Nanobody mutants against an L7Ae-family protein

The target is a ribosomal protein L7Ae/L30e/S12e/Gadd45 domain-containing protein from an Acidobacteriota bacterium, possibly just one domain of it. The site combines an extended stretch near its N-terminus with a neighbouring helical surface. Every structure and binding outcome here is computed, not measured.

Target sequence: MTKDQAVASPETLFGFAVRARILLVGRDNIARARGRLHFVLVTEDLSANSRDEILEDFRHYPVVACYTSAELEKLLGVRNTKVVGFRKSTLAQSIYLALKEHRIHSPA

Starting nanobody: EVQLVESGGGLVQPGGSLRLSCAASGFTYSDILSSWVRQAPGKGLEWVSYIDVDGDTTNYADSVKGRFTISRDNSKNTLYLQMNSLRAEDTASYYCARLVLADPVVLVWGQGTLVTVSS

Co-folded model of the target and the binder:
């Protein structure tokens, strides 16, 4: 008997995010999204000052803080990246739910 | 219990066509996303195609673009892969995989259907 389901790991969800092309990499691309993102992910290896700037710039999005830049490269294939936006989609919603323990900002 | 059953595989000549189906049974979960993946003999998994829950967004691996078409029929809870202009390198076991909104989110997949493209 083979198992035919499993809890989706973060690695699995992020693999789908890459294939579904819902990622926007970097502050400039995220700024150009004009409200079309479900949430923004920032890396844990940001300085406090840089995080504060990003939270101010993107206060209209939910924000999670998870992973280092190195871990993000392994998960998403993005290099030297500290901020990533996730376009509105049911997939982005599921990732946001899976990372609920890492949420650092929710807009009013 | 959630079950996915792939069907439609078989032996086909190069240039031929097949339509794969993936029927879901035993659940009323909200889909998040559906995809086809394949595994050629002795090789790793290769992602083939993606379709979102509404069917509005599709995506394909470069190796199949223009030849394969993913679709879904939500009234039948069924996912399809139309494969045209088949080549020997398309020989593989084809699996559907569905990401289902639950707490926690689960990935569901079937046992696969074998496609052999050979003279």
């Amino acid at each position: 008997m083979t198992k035919d389901q499993a809890v989706a790991s973060p690695e699995t969800l992020f693999g789908f995010a890459v294939r579904a092309r819902i990622l926007l990499v970097g502050r400039d691309n995220i700024a150009r999204a004009r409200g079309r993102l479900h949430f923004v992910l920032v890396t844990e290896d940001l300085s406090a000052n840089s995080r504060d700037e990003i939270l101010e710039d993107f206060r209209h999005y939910p924000v999670v803080a998870c992973y280092t830049s190195a871990e993000l490269e392994k998960l998403l294939g993005v290099r030297n990246t500290k901020v990533v936006g996730f376009r509105k989609s049911t997939l982005a919603q599921s990732i946001y739910l899976a990372l609920k323990e890492h949420r650092i900002h929710s807009p009013a | 219990e959630v079950q996915l059953v792939e069907s439609g595989g078989g032996l086909v000549q190069p240039g031929g066509s097949l339509r794969l189906s993936c029927a879901a049974s035993g659940f009323t979960y909200s889909d998040i996303l559906s995809s086809w993946v394949r595994q050629a003999p002795g090789k790793g998994l290769e992602w083939v195609s993606y379709i979102d829950v509404d069917g509005d967004t599709t995506n394909y691996a470069d190796s199949v673009k223009g030849r394969f078409t993913i679709s879904r029929d939500n009234s039948k809870n069924t996912l399809y892969l139309q494969m045209n202009s088949l080549r020997a390198e398309d020989t593989a076991s084809y699996y559907c995989a569905r990401l289902v909104l639950a707490d926690p989110v689960v990935l569901v997949w079937g046992q696969g259907t074998l496609v052999t493209v050979s003279s």

Numbering runs sequentially along each chain, not by an antibody scheme. In the starting model, the binder's CDR3 and adjoining Trp109 pair backbone to backbone with target Asp4, Ala6 and Ala8. CDR1 lies against target Phe16, Thr90, Leu91 and Ser94, while CDR2 meets target Arg19, Ala20 and Arg21. All swaps are in the binder, and the parent sequence is the best design so far.

1. Leu33→Asn/Val106→Asp. Leu33 in CDR1 rests on target Phe16 and Leu91, and Val106 in CDR3 on target Ala6. The mutant is predicted to bind far less avidly than the parent sequence. It yields no reliable bound model. Both swaps put polar groups against nonpolar surface, probably giving up hydrophobic burial, though their costs cannot be separated.

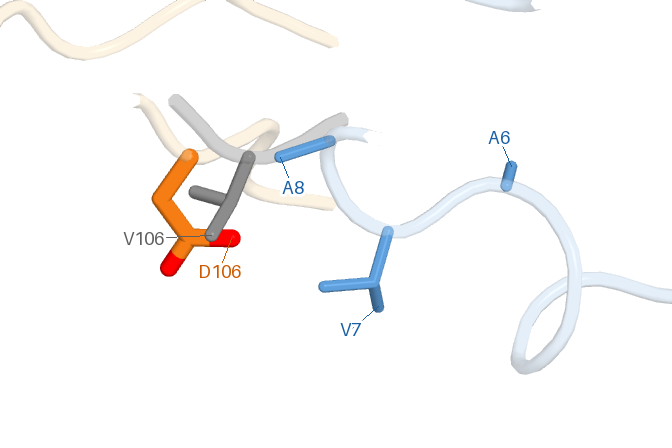
Val106→Asp near target Ala6, Val7 and Ala8, with the old side chain gray, the new one orange and target residues blue. Throughout, dashed lines are the polar contacts of just the one model drawn; a bond that most other predictions lack is treated as absent in the text.

2. Val53→Ala/Leu107→Phe. Val53 in CDR2 only grazes target Thr90. Leu107 in CDR3 pairs its backbone with target Ala6 and leans on target Phe16. If tested, this mutant is expected to come out behind the parent sequence. Its placement on the target is uncertain, so contacts offer no explanation, although a rigid ring may not fit where leucine does.

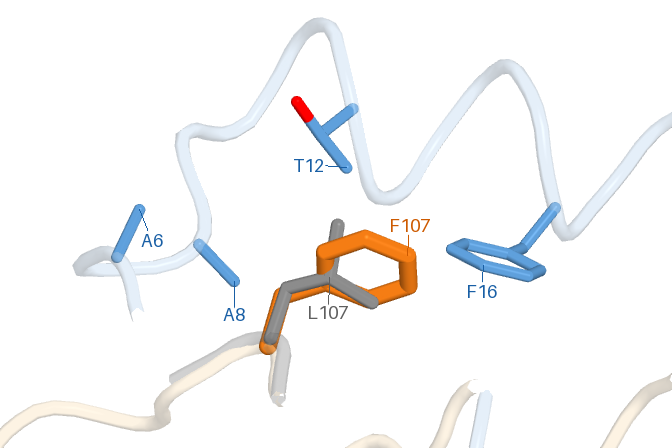
Leu107→Phe with target Ala6, Ala8, Thr12 and Phe16.

3. Val53→Tyr/Leu107→Val. The same positions change, one at the edge of target Thr90 and the other against target Ala6 and Phe16. Introduced into the parent sequence, these swaps produce a predicted loss in binding. Again no dependable pose emerges. Valine suits an extended backbone but may lack leucine's reach, and the bulky tyrosine could also be responsible.

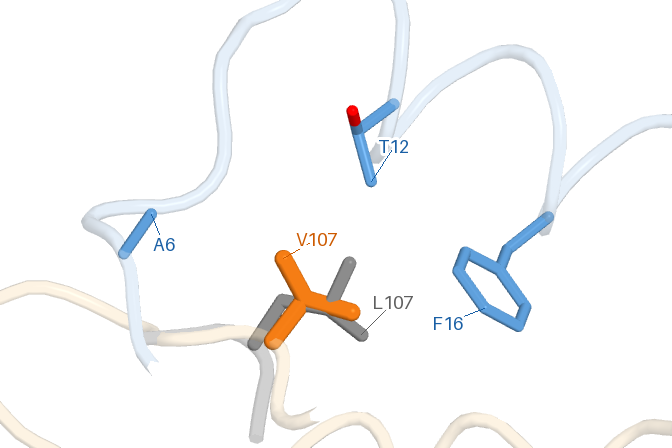
Leu107→Val with target Ala6, Thr12 and Phe16.

4. Ile32→Val/Asp54→Glu. Ile32 in CDR1 sits against target Thr90 and Ser94, with a backbone hydrogen bond to the former. Asp54 in CDR2 has no lasting contact. The binder with these swaps is predicted to outbind the parent sequence, and both carry forward. Neither new residue touches the target steadily, while binder Ser35 gains contact with target Phe16 and binder Leu107 loses it. The binder may settle slightly differently, but the contacts do not explain the gain.

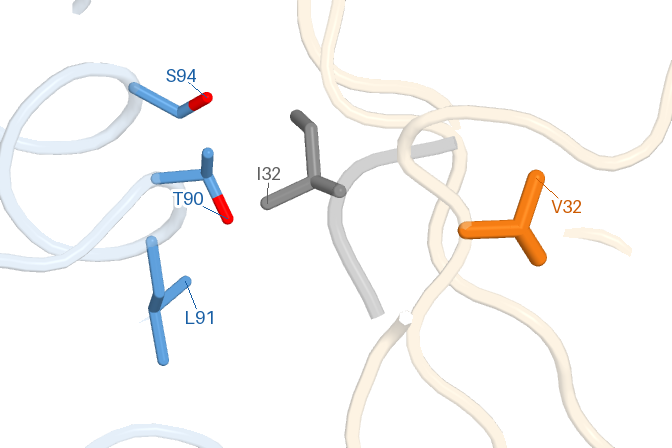
Ile32→Val with target Thr90, Leu91 and Ser94.

5. Ser35→Glu/Tyr50→Glu. Ser35 in CDR1 touches target Phe16, and Tyr50 in CDR2 covers target Phe16, Arg19 and Ala20. The mutant should, by prediction, bind far less avidly than the parent sequence. No convincing complex forms. Even with target Arg19 nearby, stripping water from two carboxylates beside a phenyl ring is probably too costly.

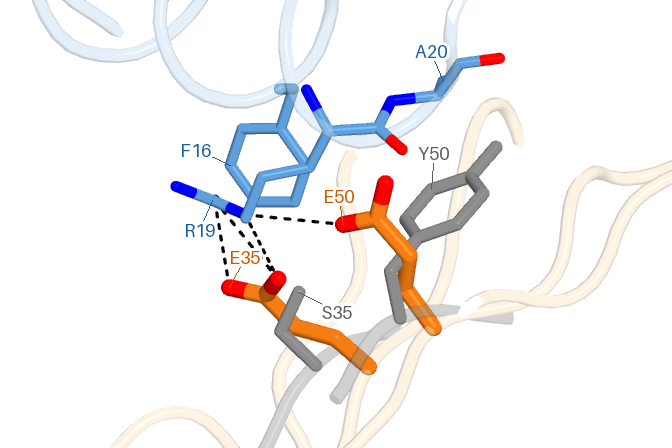
Ser35→Glu/Tyr50→Glu with target Phe16, Arg19 and Ala20.

6. Leu101→Thr/Leu107→Ser. In CDR3, Leu101 lies on target Thr90 and Leu91. Leu107 keeps its backbone bond to target Ala6 and now touches target Thr12. If tested, the mutant is expected to finish far behind the parent sequence. The model cannot place it reliably. Small hydroxyl side chains presumably leave much of the surface under both leucines uncovered.

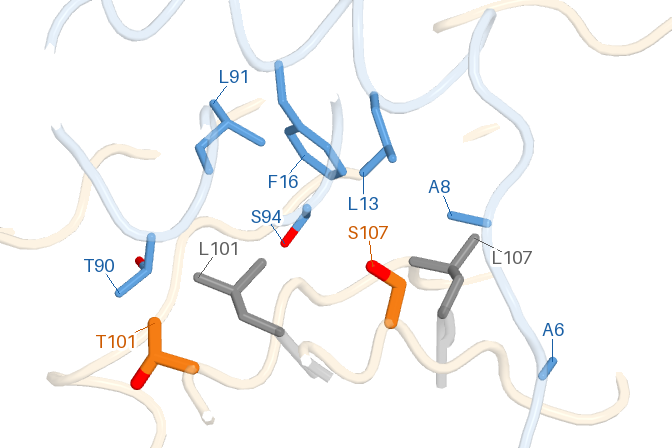
Leu101→Thr/Leu107→Ser with target Ala6, Phe16, Thr90 and Leu91 among the residues drawn.

7. Asn59→Asp/Leu101→Val. Asn59 in CDR2 hydrogen-bonds to target Arg21 and the backbone of target Arg19, while Leu101 rests on target Thr90 and Leu91. In the parent sequence, these swaps produce a large computed loss in binding. Asp59 forms a salt bridge with target Arg21 but drops the backbone bond, and Val101 only brushes target Thr90 and Ser94. Binder Tyr50 and Leu99 also leave target Phe16, though binder Leu107 returns to it. A salt bridge evidently does not guarantee a gain when packing is lost alongside it.

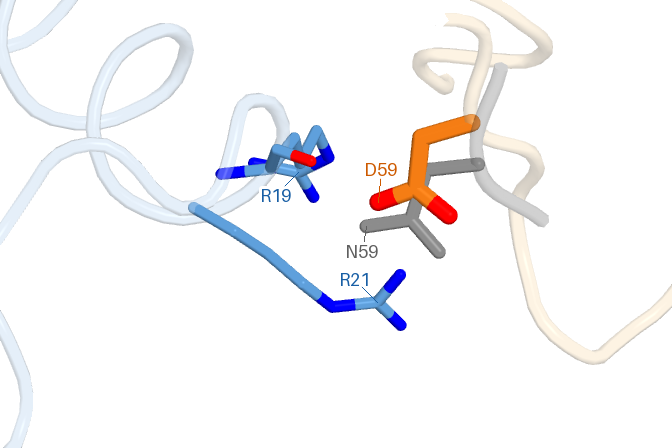
Asn59→Asp with target Arg19 and Arg21.

8. Asp52→Phe/Ala97→Leu. Asp52 in CDR2 makes no consistent contact, and Ala97 at the base of CDR3 just reaches target Phe16. The binder with this pair is predicted to outbind the parent sequence, and becomes the new parent. Phe52 settles on target Arg19 and Ala20, whereas binder Leu97 has no steady partner. Binder Val32 gains target Thr90 and Leu91, while binder Leu33, Ser35 and Tyr50 shed some packing. Replacing an idle charge with a ring that buries surface is a plausible cause, but the leucine may help indirectly.

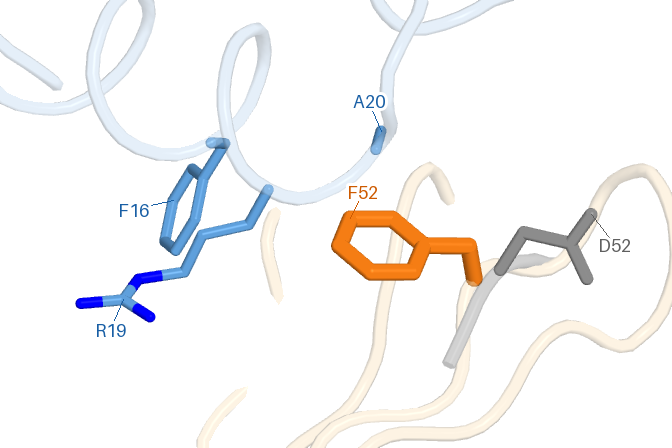
Asp52→Phe with target Phe16, Arg19 and Ala20.

9. Phe52→Tyr/Val106→His. Phe52 lies against target Arg19 and Ala20, and Val106 against target Ala6. The mutant is expected to bind less avidly than the parent sequence. Tyr52 shifts to target Leu91 and hydrogen-bonds to target Ser89, while His106 bonds to target Gln5. Binder Trp109, however, loses its backbone pairing with target Asp4. The new bonds may not repay the disturbed packing and pairing.

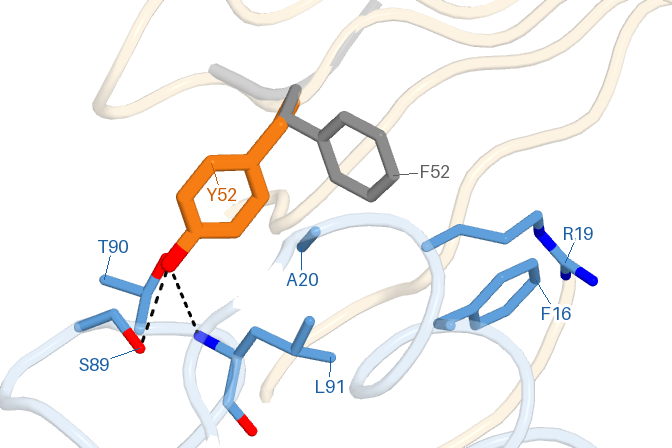
Phe52→Tyr with target Arg19, Ala20, Ser89 and Leu91 among the residues drawn.

10. Ser30→Arg/Tyr50→Gln. Ser30 in CDR1 has no stable contact, and Tyr50 rests on target Phe16 and Arg19. If tested, this mutant is predicted to come out far ahead of the parent sequence, so both swaps are kept. Gln50 stays against target Arg19 and hydrogen-bonds to the backbone of target Phe16. Binder Asn59 gains a bond to the target Arg19 backbone, while Arg30 merely skims target Thr90 and Gln93. Glutamine's neutral amide can donate to a backbone carbonyl, which the glutamate of mutant 5 cannot. That makes it the likelier contributor, although neither swap is tried alone.

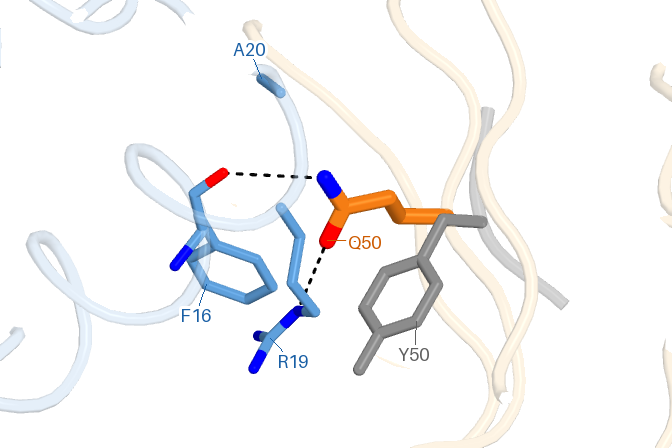
Tyr50→Gln with target Phe16, Arg19 and Ala20.

11. Val32→Gln/Leu33→Trp. Val32 sits on target Thr90 and Leu91, and Leu33 on target Phe16. Introduced into the parent sequence, the pair produces a large predicted loss in binding. Trp33 reaches target Phe16 and Leu91, but Gln32 keeps only a light touch on target Thr90. Binder Asp103, Val108 and Trp109 each lose some packing. The indole may push the binder out of position, and glutamine probably covers this patch poorly.

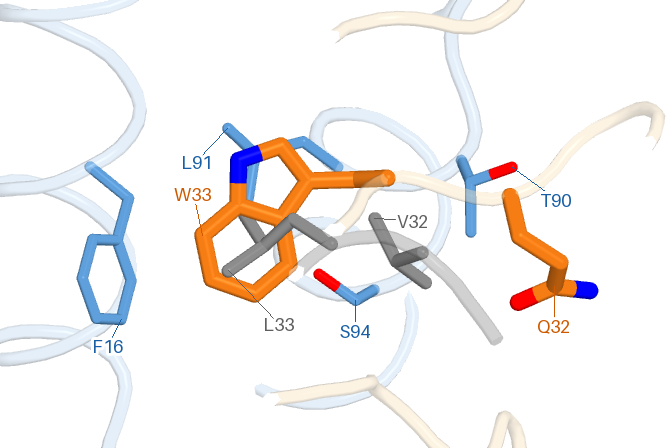
Val32→Gln/Leu33→Trp with target Phe16, Thr90, Leu91 and Ser94.

12. Glu54→Leu/Leu107→Ile. In the current parent, Glu54 lies against target Thr90 and hydrogen-bonds to its backbone. Leu107 pairs with target Ala6 and contacts target Phe16. The binder with these swaps is computed to underperform the parent sequence. Leu54 cannot make the side-chain hydrogen bond and hardly meets target Thr90. Ile107 preserves the pairing but trades target Phe16 for Ala8 and Thr12, and binder Trp109 loses packing on target Lys3, Gln5 and Ala6. Either the missing bond or the altered branching could account for the loss.

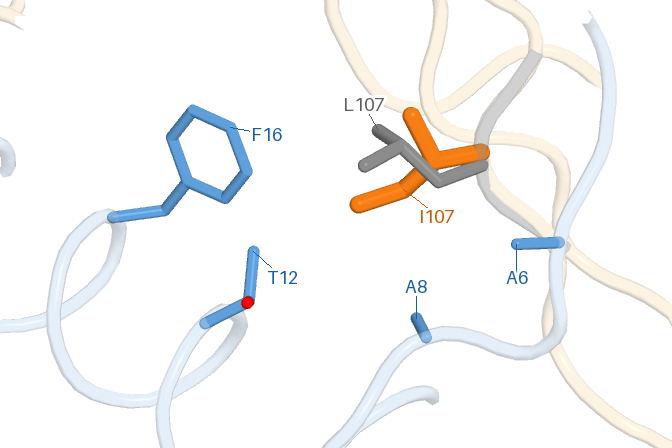
Leu107→Ile with target Ala6, Ala8, Thr12 and Phe16.

13. Leu101→Asn/Asp103→Thr. Leu101 now rests on target Gln93 and Ser94. Asp103, also in CDR3, touches target Leu97 and forms a salt bridge with target Lys100. The mutant is predicted to bind far less avidly than the parent sequence. Asn101 hydrogen-bonds to target Ser94, but Thr103 holds no contact. The new bond seems a poor exchange for leucine's packing and the charge pair.

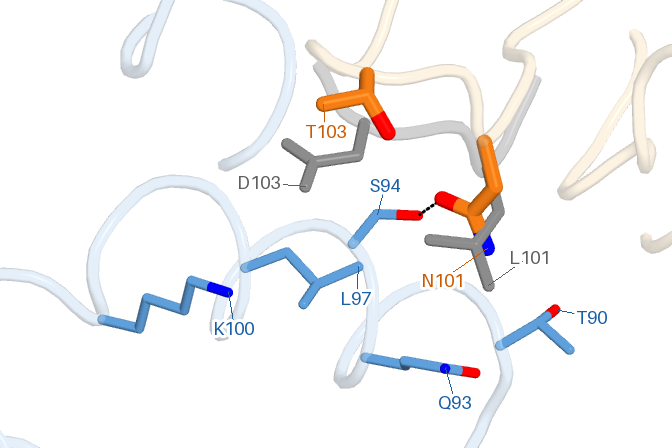
Leu101→Asn/Asp103→Thr with target Thr90, Gln93, Ser94, Leu97 and Lys100.

14. Val106→Thr/Leu107→Phe. Val106 lies against target Gln5, and Leu107 against target Ala6 and Phe16. If tested, the mutant is expected to fall behind the parent sequence. Thr106 stays on target Gln5, and Phe107 retains leucine's contacts while adding target Ala8 and Thr12. Yet binder Trp109 loses its packing on target Asp4, Gln5 and Ala6, suggesting that the ring is accommodated at a neighbour's expense.

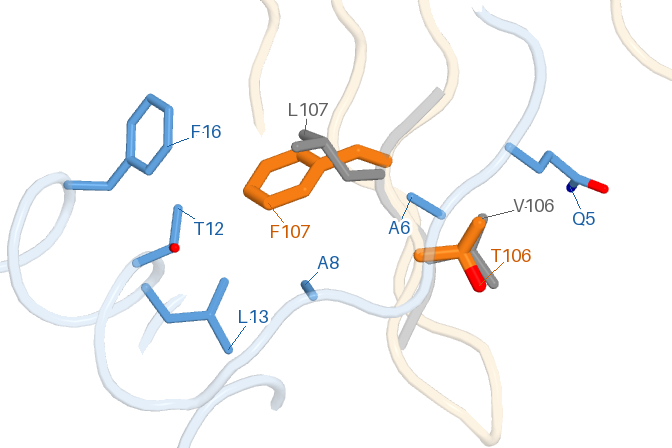
Val106→Thr/Leu107→Phe with target Gln5, Ala6, Ala8, Thr12, Leu13 and Phe16.

15. Val32→Thr/Leu107→Phe. Val32 covers target Thr90 and Leu91, while Leu107 engages target Ala6 and Phe16. These swaps produce a modelled loss in binding relative to the parent sequence. Thr32 keeps target Thr90 but loses Leu91. Phe107 spreads over target Ala8, Thr12, Leu13 and Phe16, and binder Val108 leaves target Gln5. Phe107 has now accompanied a predicted loss with three different partners, which suggests that its wider contact is no better a fit.

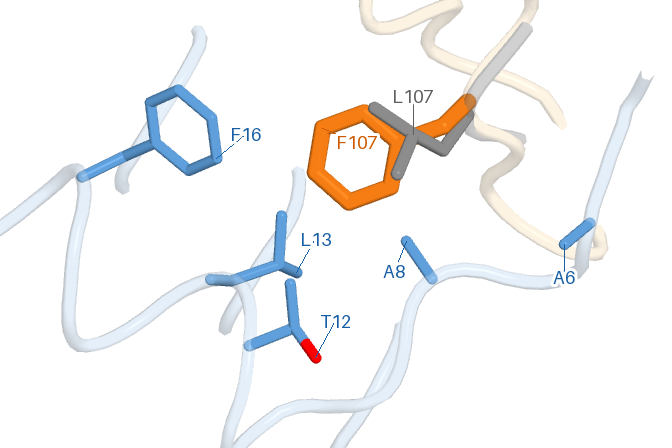
Leu107→Phe with target Ala6, Ala8, Thr12, Leu13 and Phe16.

16. Ser35→Gly/Asp103→Ala. Ser35 touches target Phe16, and Asp103 meets target Leu97 and Lys100. The binder with these swaps is predicted to underperform the parent sequence. Neither small replacement keeps a contact. Binder Leu97 and Leu99 move onto target Phe16, but binder Val105 loses packing on target Ala8 and Leu97. As in mutant 13, the missing salt bridge is a likely contributor.

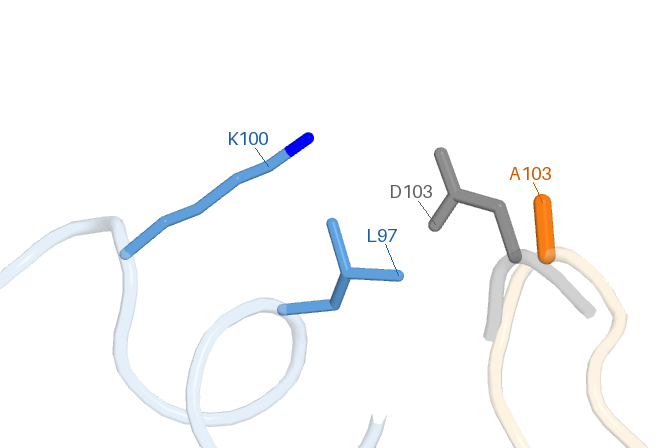
Asp103→Ala with target Leu97 and Lys100.

17. Phe52→Tyr/Leu107→Asn. Phe52 now sits on target Ala20 and Leu91, and Leu107 holds target Ala6 and Phe16. The mutant is expected to bind far less avidly than the parent sequence. No trustworthy pose results. Tyr52 comes with a milder predicted loss in mutant 9, so suspicion falls on the polar Asn107, echoing Ser107 in mutant 6.

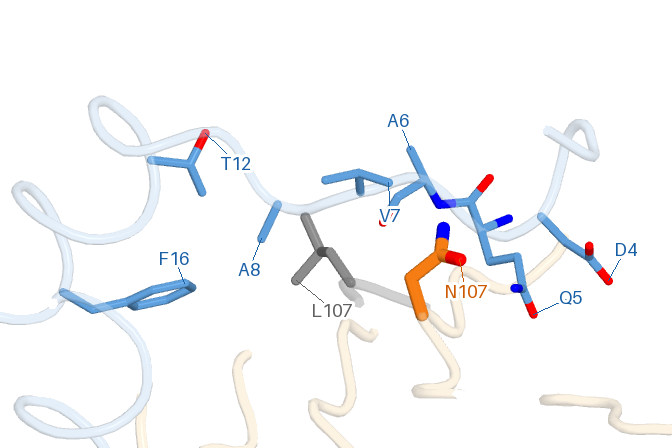
Leu107→Asn, overlaid on the parent's pose, with target Asp4 to Ala8, Thr12 and Phe16.

The best design overall is mutant 10, carrying Ser30→Arg/Ile32→Val/Tyr50→Gln/Asp52→Phe/Asp54→Glu/Ala97→Leu. It is predicted to bind far better than the starting nanobody, and its interface is modelled with confidence.

Final nanobody: EVQLVESGGGLVQPGGSLRLSCAASGFTYRDVLSSWVRQAPGKGLEWVSQIFVEGDTTNYADSVKGRFTISRDNSKNTLYLQMNSLRAEDTASYYCLRLVLADPVVLVWGQGTLVTVSS

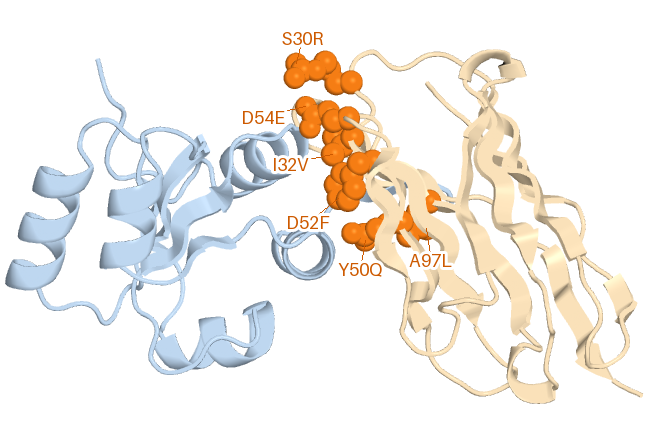
The whole final complex, with the target pale blue, the binder pale orange and side chains that differ from the start as orange spheres.

Because the swaps come in pairs, the preferences at single positions are inferences. The predictions favor a binder whose Val105, Leu107 and Trp109 pair backbones with target Ala8, Ala6 and Asp4. Leucine is preferred at binder position 107, beside target Phe16: other hydrophobic residues accompany predicted losses, and polar ones large losses. Valine remains the choice at binder position 106.

On the helical surface, the predictions favor moderate-sized aliphatic side chains, with binder Leu33 on target Phe16, Val32 on target Thr90 and Leu91, and Leu101 along target Gln93 and Ser94. Binder Phe52 adds a nonpolar ring over target Ala20 and Leu91, and a small serine suits binder position 35. Polar residues do best with specific partners: binder Gln50, Asn59 and Glu54 with the backbones of target Phe16, Arg19 and Thr90, and binder Asp103 with target Lys100. The things to avoid are acidic side chains beside target Phe16, extra bulk at binder positions 33 and 107, and new hydrogen bonds or salt bridges gained at the cost of existing packing.